# Mutating a minibinder against a molybdopterin synthase subunit

The target is the molybdopterin synthase sulfur carrier subunit from Phlebotomus.

Target sequence: MSDRVQVKVLFFAKCREIAGVSSVLYCVPPRVDRHLLVDEICDKFGFGNIRENLIVAINEQYCSAEAGGVLEIKEGDEIALIPPISGG

Starting minibinder sequence: GLEERYREIMRIPDRLAKRVMRAAVRVFRRKFGLDFEFLVPRVETPRDLVKALRYIWAVLAHHGYKTSDREKEELLEEVLEEYERVEAESQ

Folding the sequences together gives this model.
Amino acid sequence: MSDRVQVKVLFFAKCREIAGVSSVLYCVPPRVDRHLLVDEICDKFGFGNIRENLIVAINEQYCSAEAGGVLEIKEGDEIALIPPISGG
Amino acid sequence: GLEERYREIMRIPDRLAKRVMRAAVRVFRRKFGLDFEFLVPRVETPRDLVKALRYIWAVLAHHGYKTSDREKEELLEEVLEEYERVEAESQ
């Protein structure tokens, strides 16, 4: 079997504006370092200016930069990218 | 508990889910100073609403808020109360 699985990448807010779509199907390694995964997606979709503090969730579970490490990703997973937000 | 609140949300009619999400936006802006308006367009059903709330938990975690299940339950209670208040005023 190939060493990539198909996931749905969800783009919110500024990420959606830059990507021009709300989601895409994308193939990623089933075991991948969080930083490498985020960098690959940001390079592919042009998120250079906002990548530092992207909020990442896999299947609606927060994926902390501080925890780091290798992610285990399965076919059909959803990876959400949410840029930093603020309000009042 | 929290599971009970999610069950309550799942009973909301599809046509009202977006209104409850807007109530959530007001509650989270008031309590955390965070603007979740960007989630509103993605909410068409109660299932979408539950997903949006889980993204809110992720954003809160990113901002350093350690939100226990009890705190989540209380926040969801506030969201439903806010929704009910707005609906009563609009009648």

All structures and outcomes here are computational predictions; none was measured in an experiment.

## 1. Asp35Pro + Ala58Gly

This pair is predicted to weaken binding greatly, and the starting design is kept. The binder's loop residue Asp35 only grazes target Ile85, Ser86 and Gly87, while Ala58, in helix 4, rests against target Tyr62. The variant cannot be placed reliably on the target. Proline restricts a loop's shape, and glycine both removes a methyl group and tends to destabilize a helix, so either could be responsible.

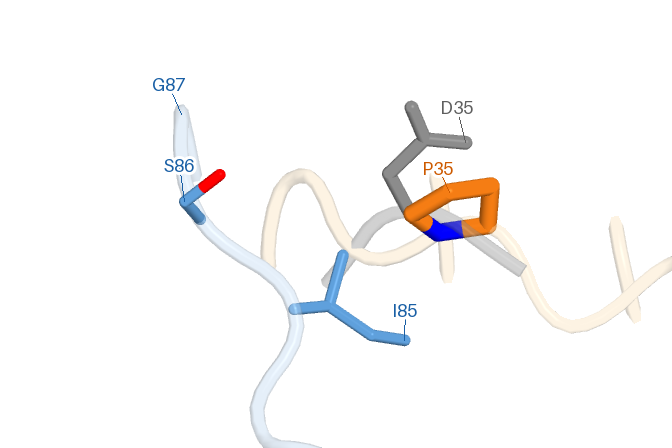
Asp35Pro near target Ile85, Ser86 and Gly87, with the old side chain in gray, the new one in orange and target residues in blue. Throughout, dashed lines are the polar contacts of just the one model drawn; a bond that most other predictions lack is treated as absent in the text.

## 2. Val59Asp

Predicted affinity decreases sharply from that of the starting design. Val59, in binder helix 4, nestles among target Ile55, Ile82 and Ile85, and with aspartate there, no convincing complex emerges. The likely cause is the cost of burying a charge: isoleucine side chains cannot replace the water that a carboxylate gives up. Valine stays.

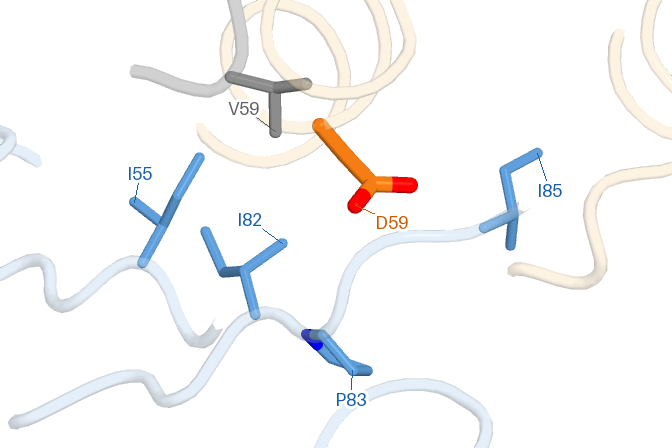
Val59Asp with target Ile55, Ile82, Pro83 and Ile85.

## 3. Gly33Phe + Phe38Leu

The variant scores below the starting design and is dropped. The binder's loop residue Gly33 makes a backbone-to-backbone hydrogen bond with target Gly87, whereas Phe33 only brushes target Ser86 and Gly87. In binder helix 3, Phe38 lies against target Phe12, Ala13, Ile82 and Ile85, and the smaller leucine no longer reaches Ile82. The loss could come from the missing bond, the thinner packing or both.

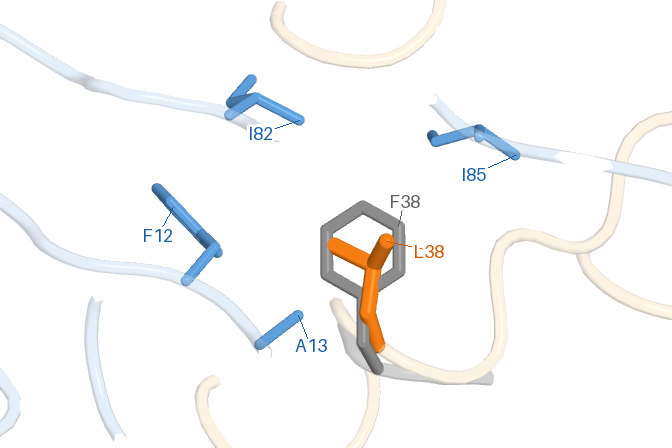
Phe38Leu beside target Phe12, Ala13, Ile82 and Ile85.

## 4. His63Tyr

This mutation is predicted to strengthen binding, and the variant becomes the best design so far. His63, in binder helix 4, hardly reaches target Ile85. Tyrosine packs against target Ile55 and forms a hydrogen bond to the backbone of target Ile85. Its longer reach plausibly suits a spot where a nonpolar side chain lies near an available backbone group, since the ring can cover one while the hydroxyl meets the other.

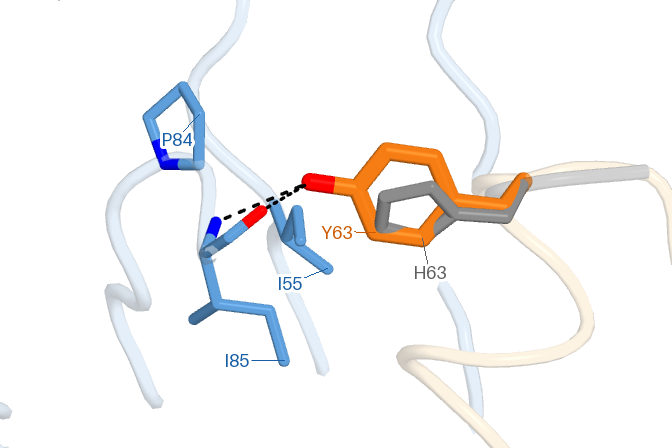
His63Tyr with target Ile55, Pro84 and Ile85.

## 5. Phe36Tyr + Ala61Met

Predicted affinity is essentially unchanged, so neither mutation is added to the His63Tyr design. In the binder's loop, tyrosine leans on target Ile85 just as Phe36 does. In helix 4, methionine meets target Tyr62 as Ala61 does. The added hydroxyl and the longer side chain find no new partners, which may explain the even result.

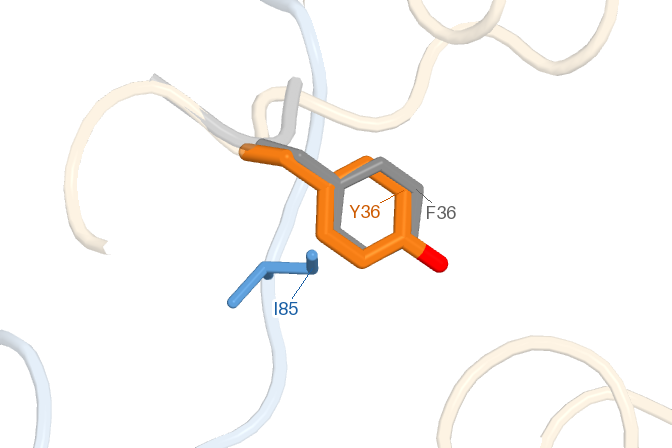
Phe36Tyr next to target Ile85.

## 6. Arg42Gly + Tyr55Asp

This variant scores far below the best design so far and is discarded. Arg42, in binder helix 3, lies against target Phe12 and hydrogen-bonds to the backbone of target Phe11 and Ser22. The binder's Tyr55, in helix 4, spreads across target Phe12, Ala57, Glu60, Ala80 and Ile82.

The variant has no dependable binding position. Glycine removes a whole side chain, and aspartate would bring a negative charge to a largely nonpolar patch beside target Glu60. Both are plausible costs, and the pair does not separate them.

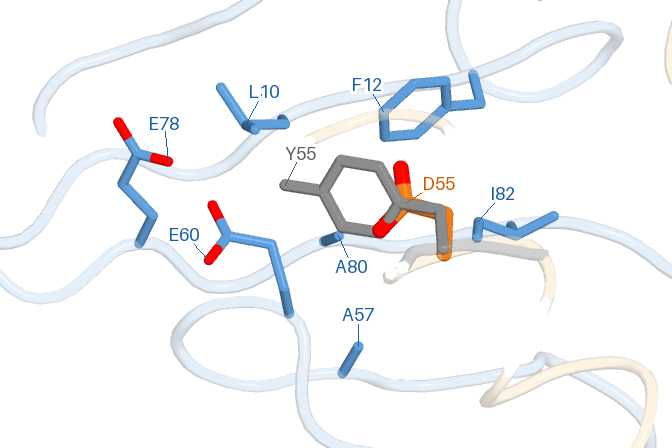
Tyr55Asp, with the variant laid onto the earlier design's pose, near target Phe12, Ala57, Glu60, Ala80 and Ile82.

## 7. Arg54Lys + Tyr55Ala

Together these mutations are predicted to weaken binding severely, and neither is kept. Arg54, in binder helix 4, lies against target Glu60, and its neighbor Tyr55 covers the patch around target Phe12 and Ile82. The new complex is too uncertain for its contacts to be read. Lysine preserves the charge while alanine removes the entire ring, making lost packing a tempting explanation, but a role for Arg54Lys cannot be excluded.

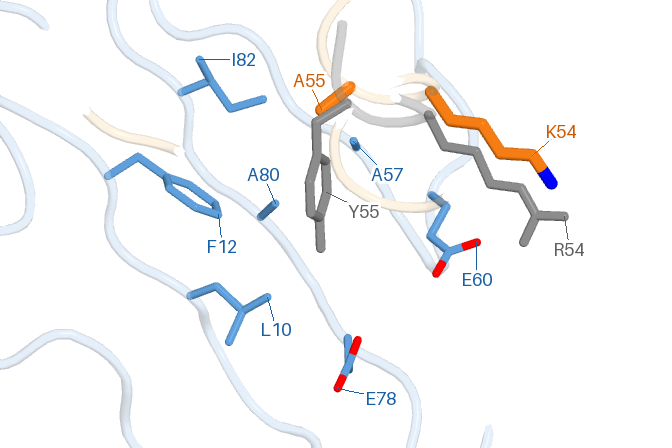
Arg54Lys + Tyr55Ala with target residues including Phe12, Ala57, Glu60 and Ile82.

## 8. Arg42Glu

The charge reversal scores level with the best design so far and is not adopted. Glutamate gives up the hydrogen bonds from binder Arg42 to the backbone of target Phe11 and Ser22, but it still touches target Phe12 and forms a salt bridge with target Arg16. One polar interaction seems to compensate for another, so this position can accept either charge.

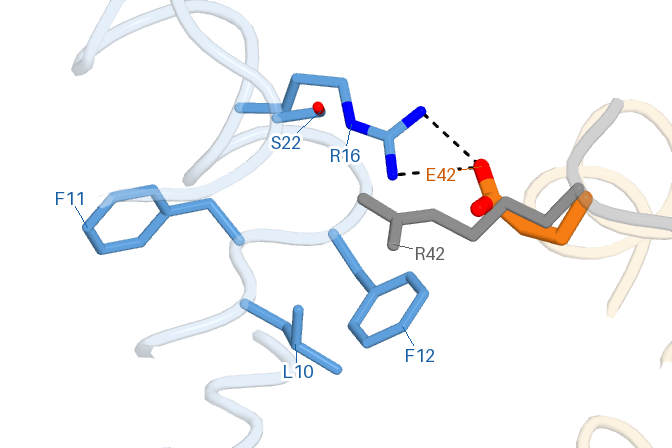
Arg42Glu among target Phe11, Phe12, Arg16 and Ser22.

## 9. Tyr55Leu + Ala61Leu

Predicted affinity increases, and both helix 4 mutations join His63Tyr in the best design so far. Binder Leu55 keeps the tyrosine's contacts with target Phe12 and Glu60 but loses those with Ala57, Ala80 and Ile82. Binder Leu61 sits against target Tyr62, as alanine does. Elsewhere, binder Arg42 gains packing against target Ser22, and binder Lys51 loses its salt bridge to target Glu60.

These contacts do not readily explain the gain. Leucine favors helices, and it may fit more comfortably at position 55 or cover more of the target's ring from position 61, but neither mutation can be credited alone.

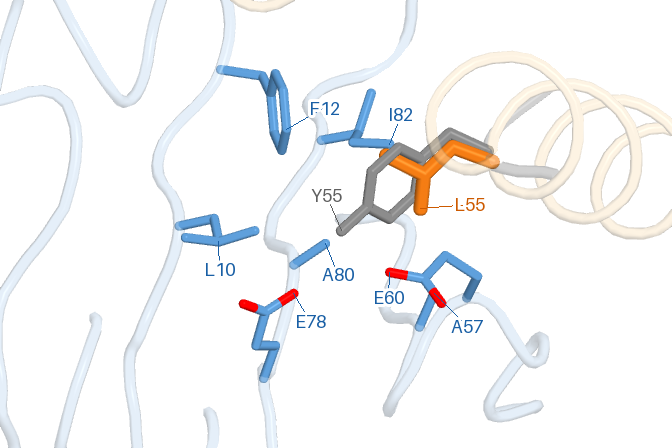
Tyr55Leu facing target Phe12, Ala57, Glu60, Ala80 and Ile82.

## 10. Phe36Arg + Lys51Asn

A large decrease in predicted affinity rules this pair out. The binder's loop residue Phe36 covers target Ile85, and Lys51, in helix 4, lies along target Glu60 and forms a salt bridge with target Glu78. With both replaced, the binder finds no well-defined position. Arginine would put a charge against a nonpolar side chain and asparagine would remove one from an acidic site, and either could be damaging.

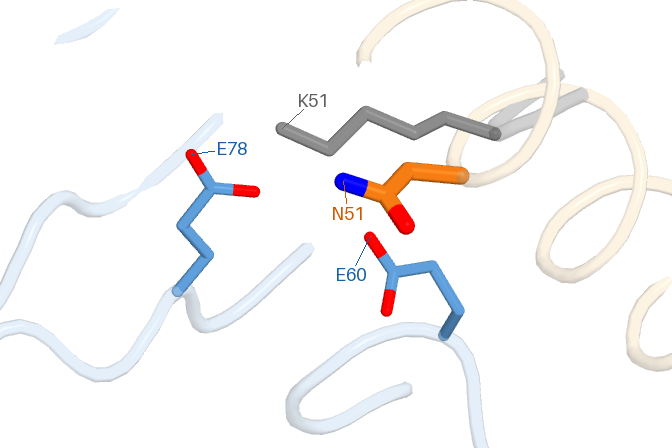
Lys51Asn near target Glu60 and Glu78.

## 11. Leu61Glu + Tyr63Asn

The variant scores about the same as the best design so far, which keeps Leu61 and Tyr63. Binder Glu61 still rests on target Tyr62. Asn63 makes no lasting contact, giving up the packing on target Ile55 and the hydrogen bond to target Ile85, while binder Leu55 picks up target Ile82.

Given the earlier gain from tyrosine, this is surprising. Glu61 or the added Leu55 contact may compensate, or Tyr63 may matter less in this version of the helix.

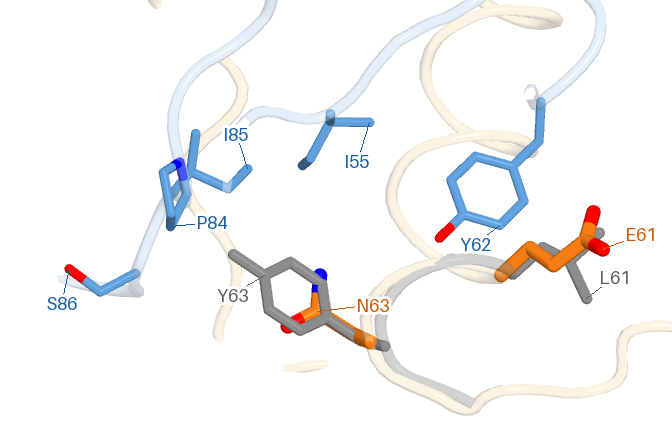
Leu61Glu + Tyr63Asn with target Ile55, Tyr62, Pro84, Ile85 and Ser86.

## 12. Glu74Arg

This mutation has no clear effect on predicted affinity and is left out. Position 74 lies in binder helix 5, where neither glutamate nor arginine keeps in touch with the target. Even a reversed charge probably matters little without a partner across the interface.

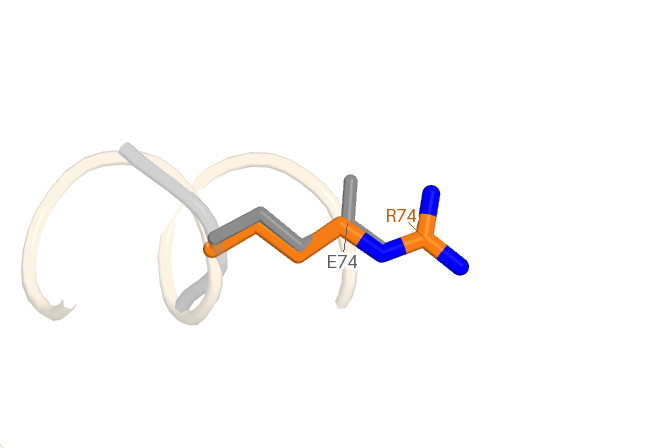
Glu74Arg, with no target residue close enough to be drawn.

## 13. Asp35Met

Predicted affinity holds steady, and Asp35 is retained. In the binder's loop, aspartate just skims target Ile85, and methionine makes similarly faint contact with target Ile85 and Gly87. A hydrophobic side chain generally helps when it becomes buried, and this one apparently stays at the rim.

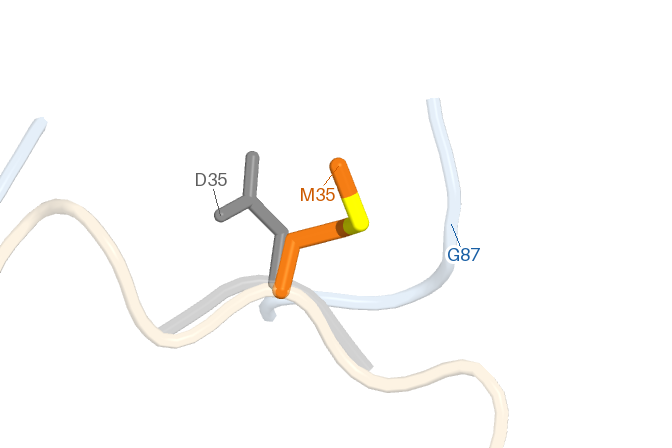
Asp35Met beside target Gly87.

## 14. Asp35Asn + Lys66Arg

The pair is predicted neither to strengthen nor to weaken binding appreciably, and it is not carried forward. Where binder Asp35 only skims target Ile85, Asn35 packs against target Gly87 and makes a backbone-to-backbone hydrogen bond with target Ser86. Binder position 66, also in a loop, has no stable contact as lysine or arginine. The new interactions involve the very end of the target chain, which may be too mobile to reward them.

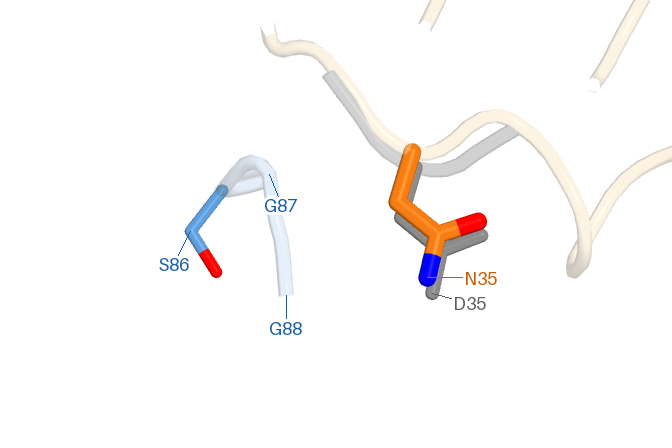
Asp35Asn alongside target Ser86, Gly87 and Gly88.

## 15. Ala58Ile

This single mutation is predicted to weaken binding greatly, so alanine stays. Ala58, in binder helix 4, touches target Tyr62, while isoleucine also reaches target Ala57, Glu60 and Gln61. Binder Arg54 gains a salt bridge with target Glu60, but binder Leu55 loses contact with that residue and binder Tyr63 comes away from target Ile55.

The branched side chain probably acts as a wedge where the helix runs close to the target. A residue can gain neighbors while the interface as a whole fits less well.

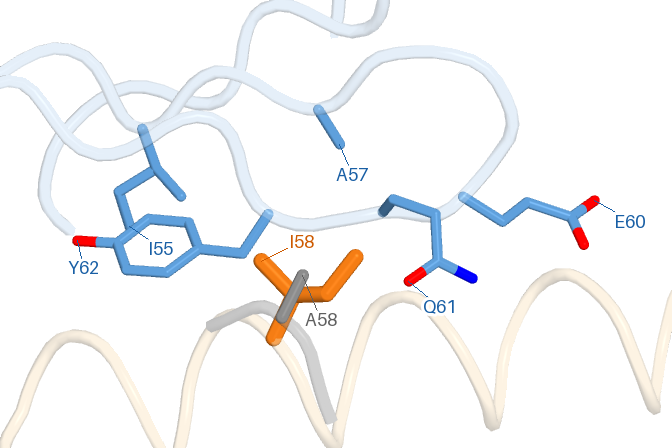
Ala58Ile among target Ile55, Ala57, Glu60, Gln61 and Tyr62.

## 16. Arg54Val + Leu61Ala

The variant scores far below the best design so far and is set aside. Both helix 4 positions keep their partners, with Val54 against target Glu60 and Ala61 against target Tyr62, so the contacts alone do not explain the drop. Valine removes a positive charge near an acidic residue and suits a helix less well, while alanine offers less surface than leucine. Either could contribute.

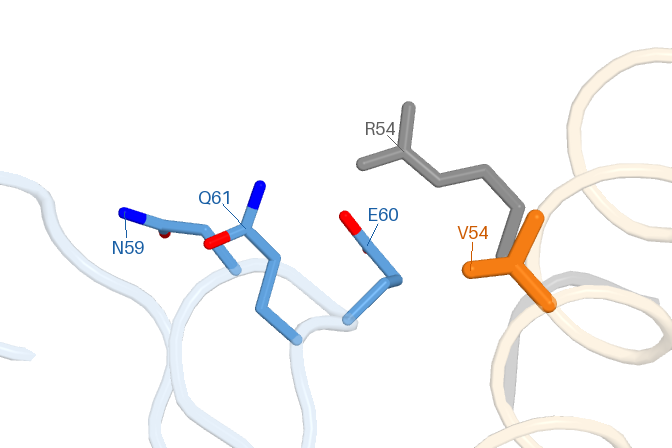
Arg54Val near target Asn59, Glu60 and Gln61.

## 17. Ala58Asp + Val59Thr

Predicted affinity decreases steeply, and both mutations are rejected. In binder helix 4, Ala58 sits against target Tyr62 and Val59 against target Ile55 and Ile85. No trustworthy arrangement is found for the variant. Aspartate adds bulk and charge to an apparently tight spot, and threonine puts a hydroxyl among nonpolar side chains. Both readings agree with the earlier single mutations at these positions, though their shares here are unknown.

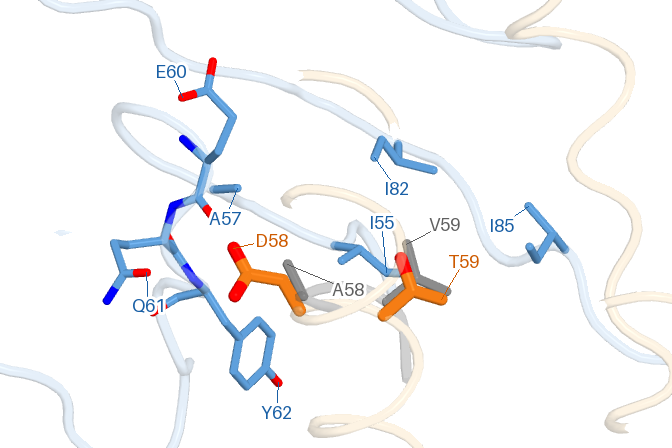
Ala58Asp + Val59Thr, with the variant laid onto the earlier design's pose, near target Ile55, Glu60, Tyr62, Ile82 and Ile85.

## The resulting design

The best design overall is variant 9, which carries Tyr55Leu + Ala61Leu + His63Tyr, all in helix 4. It scores above the starting design, and its interface is predicted with confidence.

Final sequence: GLEERYREIMRIPDRLAKRVMRAAVRVFRRKFGLDFEFLVPRVETPRDLVKALRLIWAVLLHYGYKTSDREKEELLEEVLEEYERVEAESQ

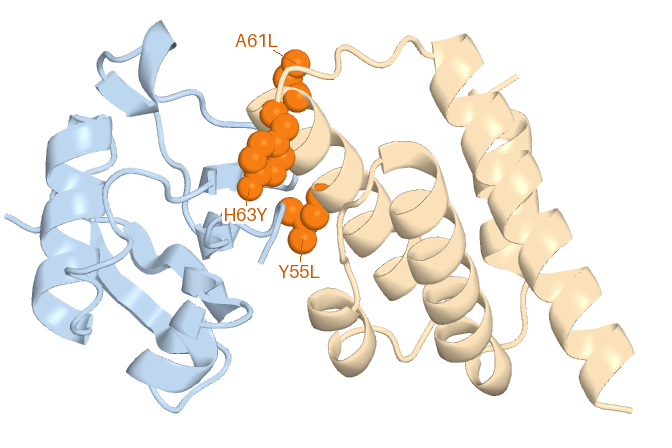
The whole final complex, with the target in pale blue, the binder in pale orange and the side chains that differ from the start as orange spheres.

## What this target wants from a binder

The predictions favor well-fitted nonpolar side chains over target Phe12, Ile55, Ile82 and Ile85. The binder supplies Leu34 and Phe36 from a loop, Phe38 and Leu39 from helix 3, and Leu55 and Val59 from helix 4. The clearest evidence, from single mutations, supports a nonpolar residue at 59 and a small one, alanine, at 58. Tyrosine improves on histidine at 63, although asparagine is tolerated there alongside Glu61. Leucines at 55 and 61 are favored as a pair.

Around this core, the best model has binder Lys51 and Arg54 facing the acidic patch of target Glu60 and Glu78, and binder His62 hydrogen-bonded to target Tyr62. Keeping them is prudent, though the first two are changed only in double mutants and His62 is never varied. Binder position 42 accepts arginine or glutamate, each lying on target Phe12 and finding a polar partner. The substitutions tried at 35, 66 and 74 bring no predicted gain.

The predictions argue most directly against a negative charge at binder position 59 and added bulk at 58. With less certainty, because the mutations come in pairs, they also discourage charge at 36, alanine or aspartate at 55, a smaller side chain at 38, replacing Gly33, and introducing proline or glycine at the interface.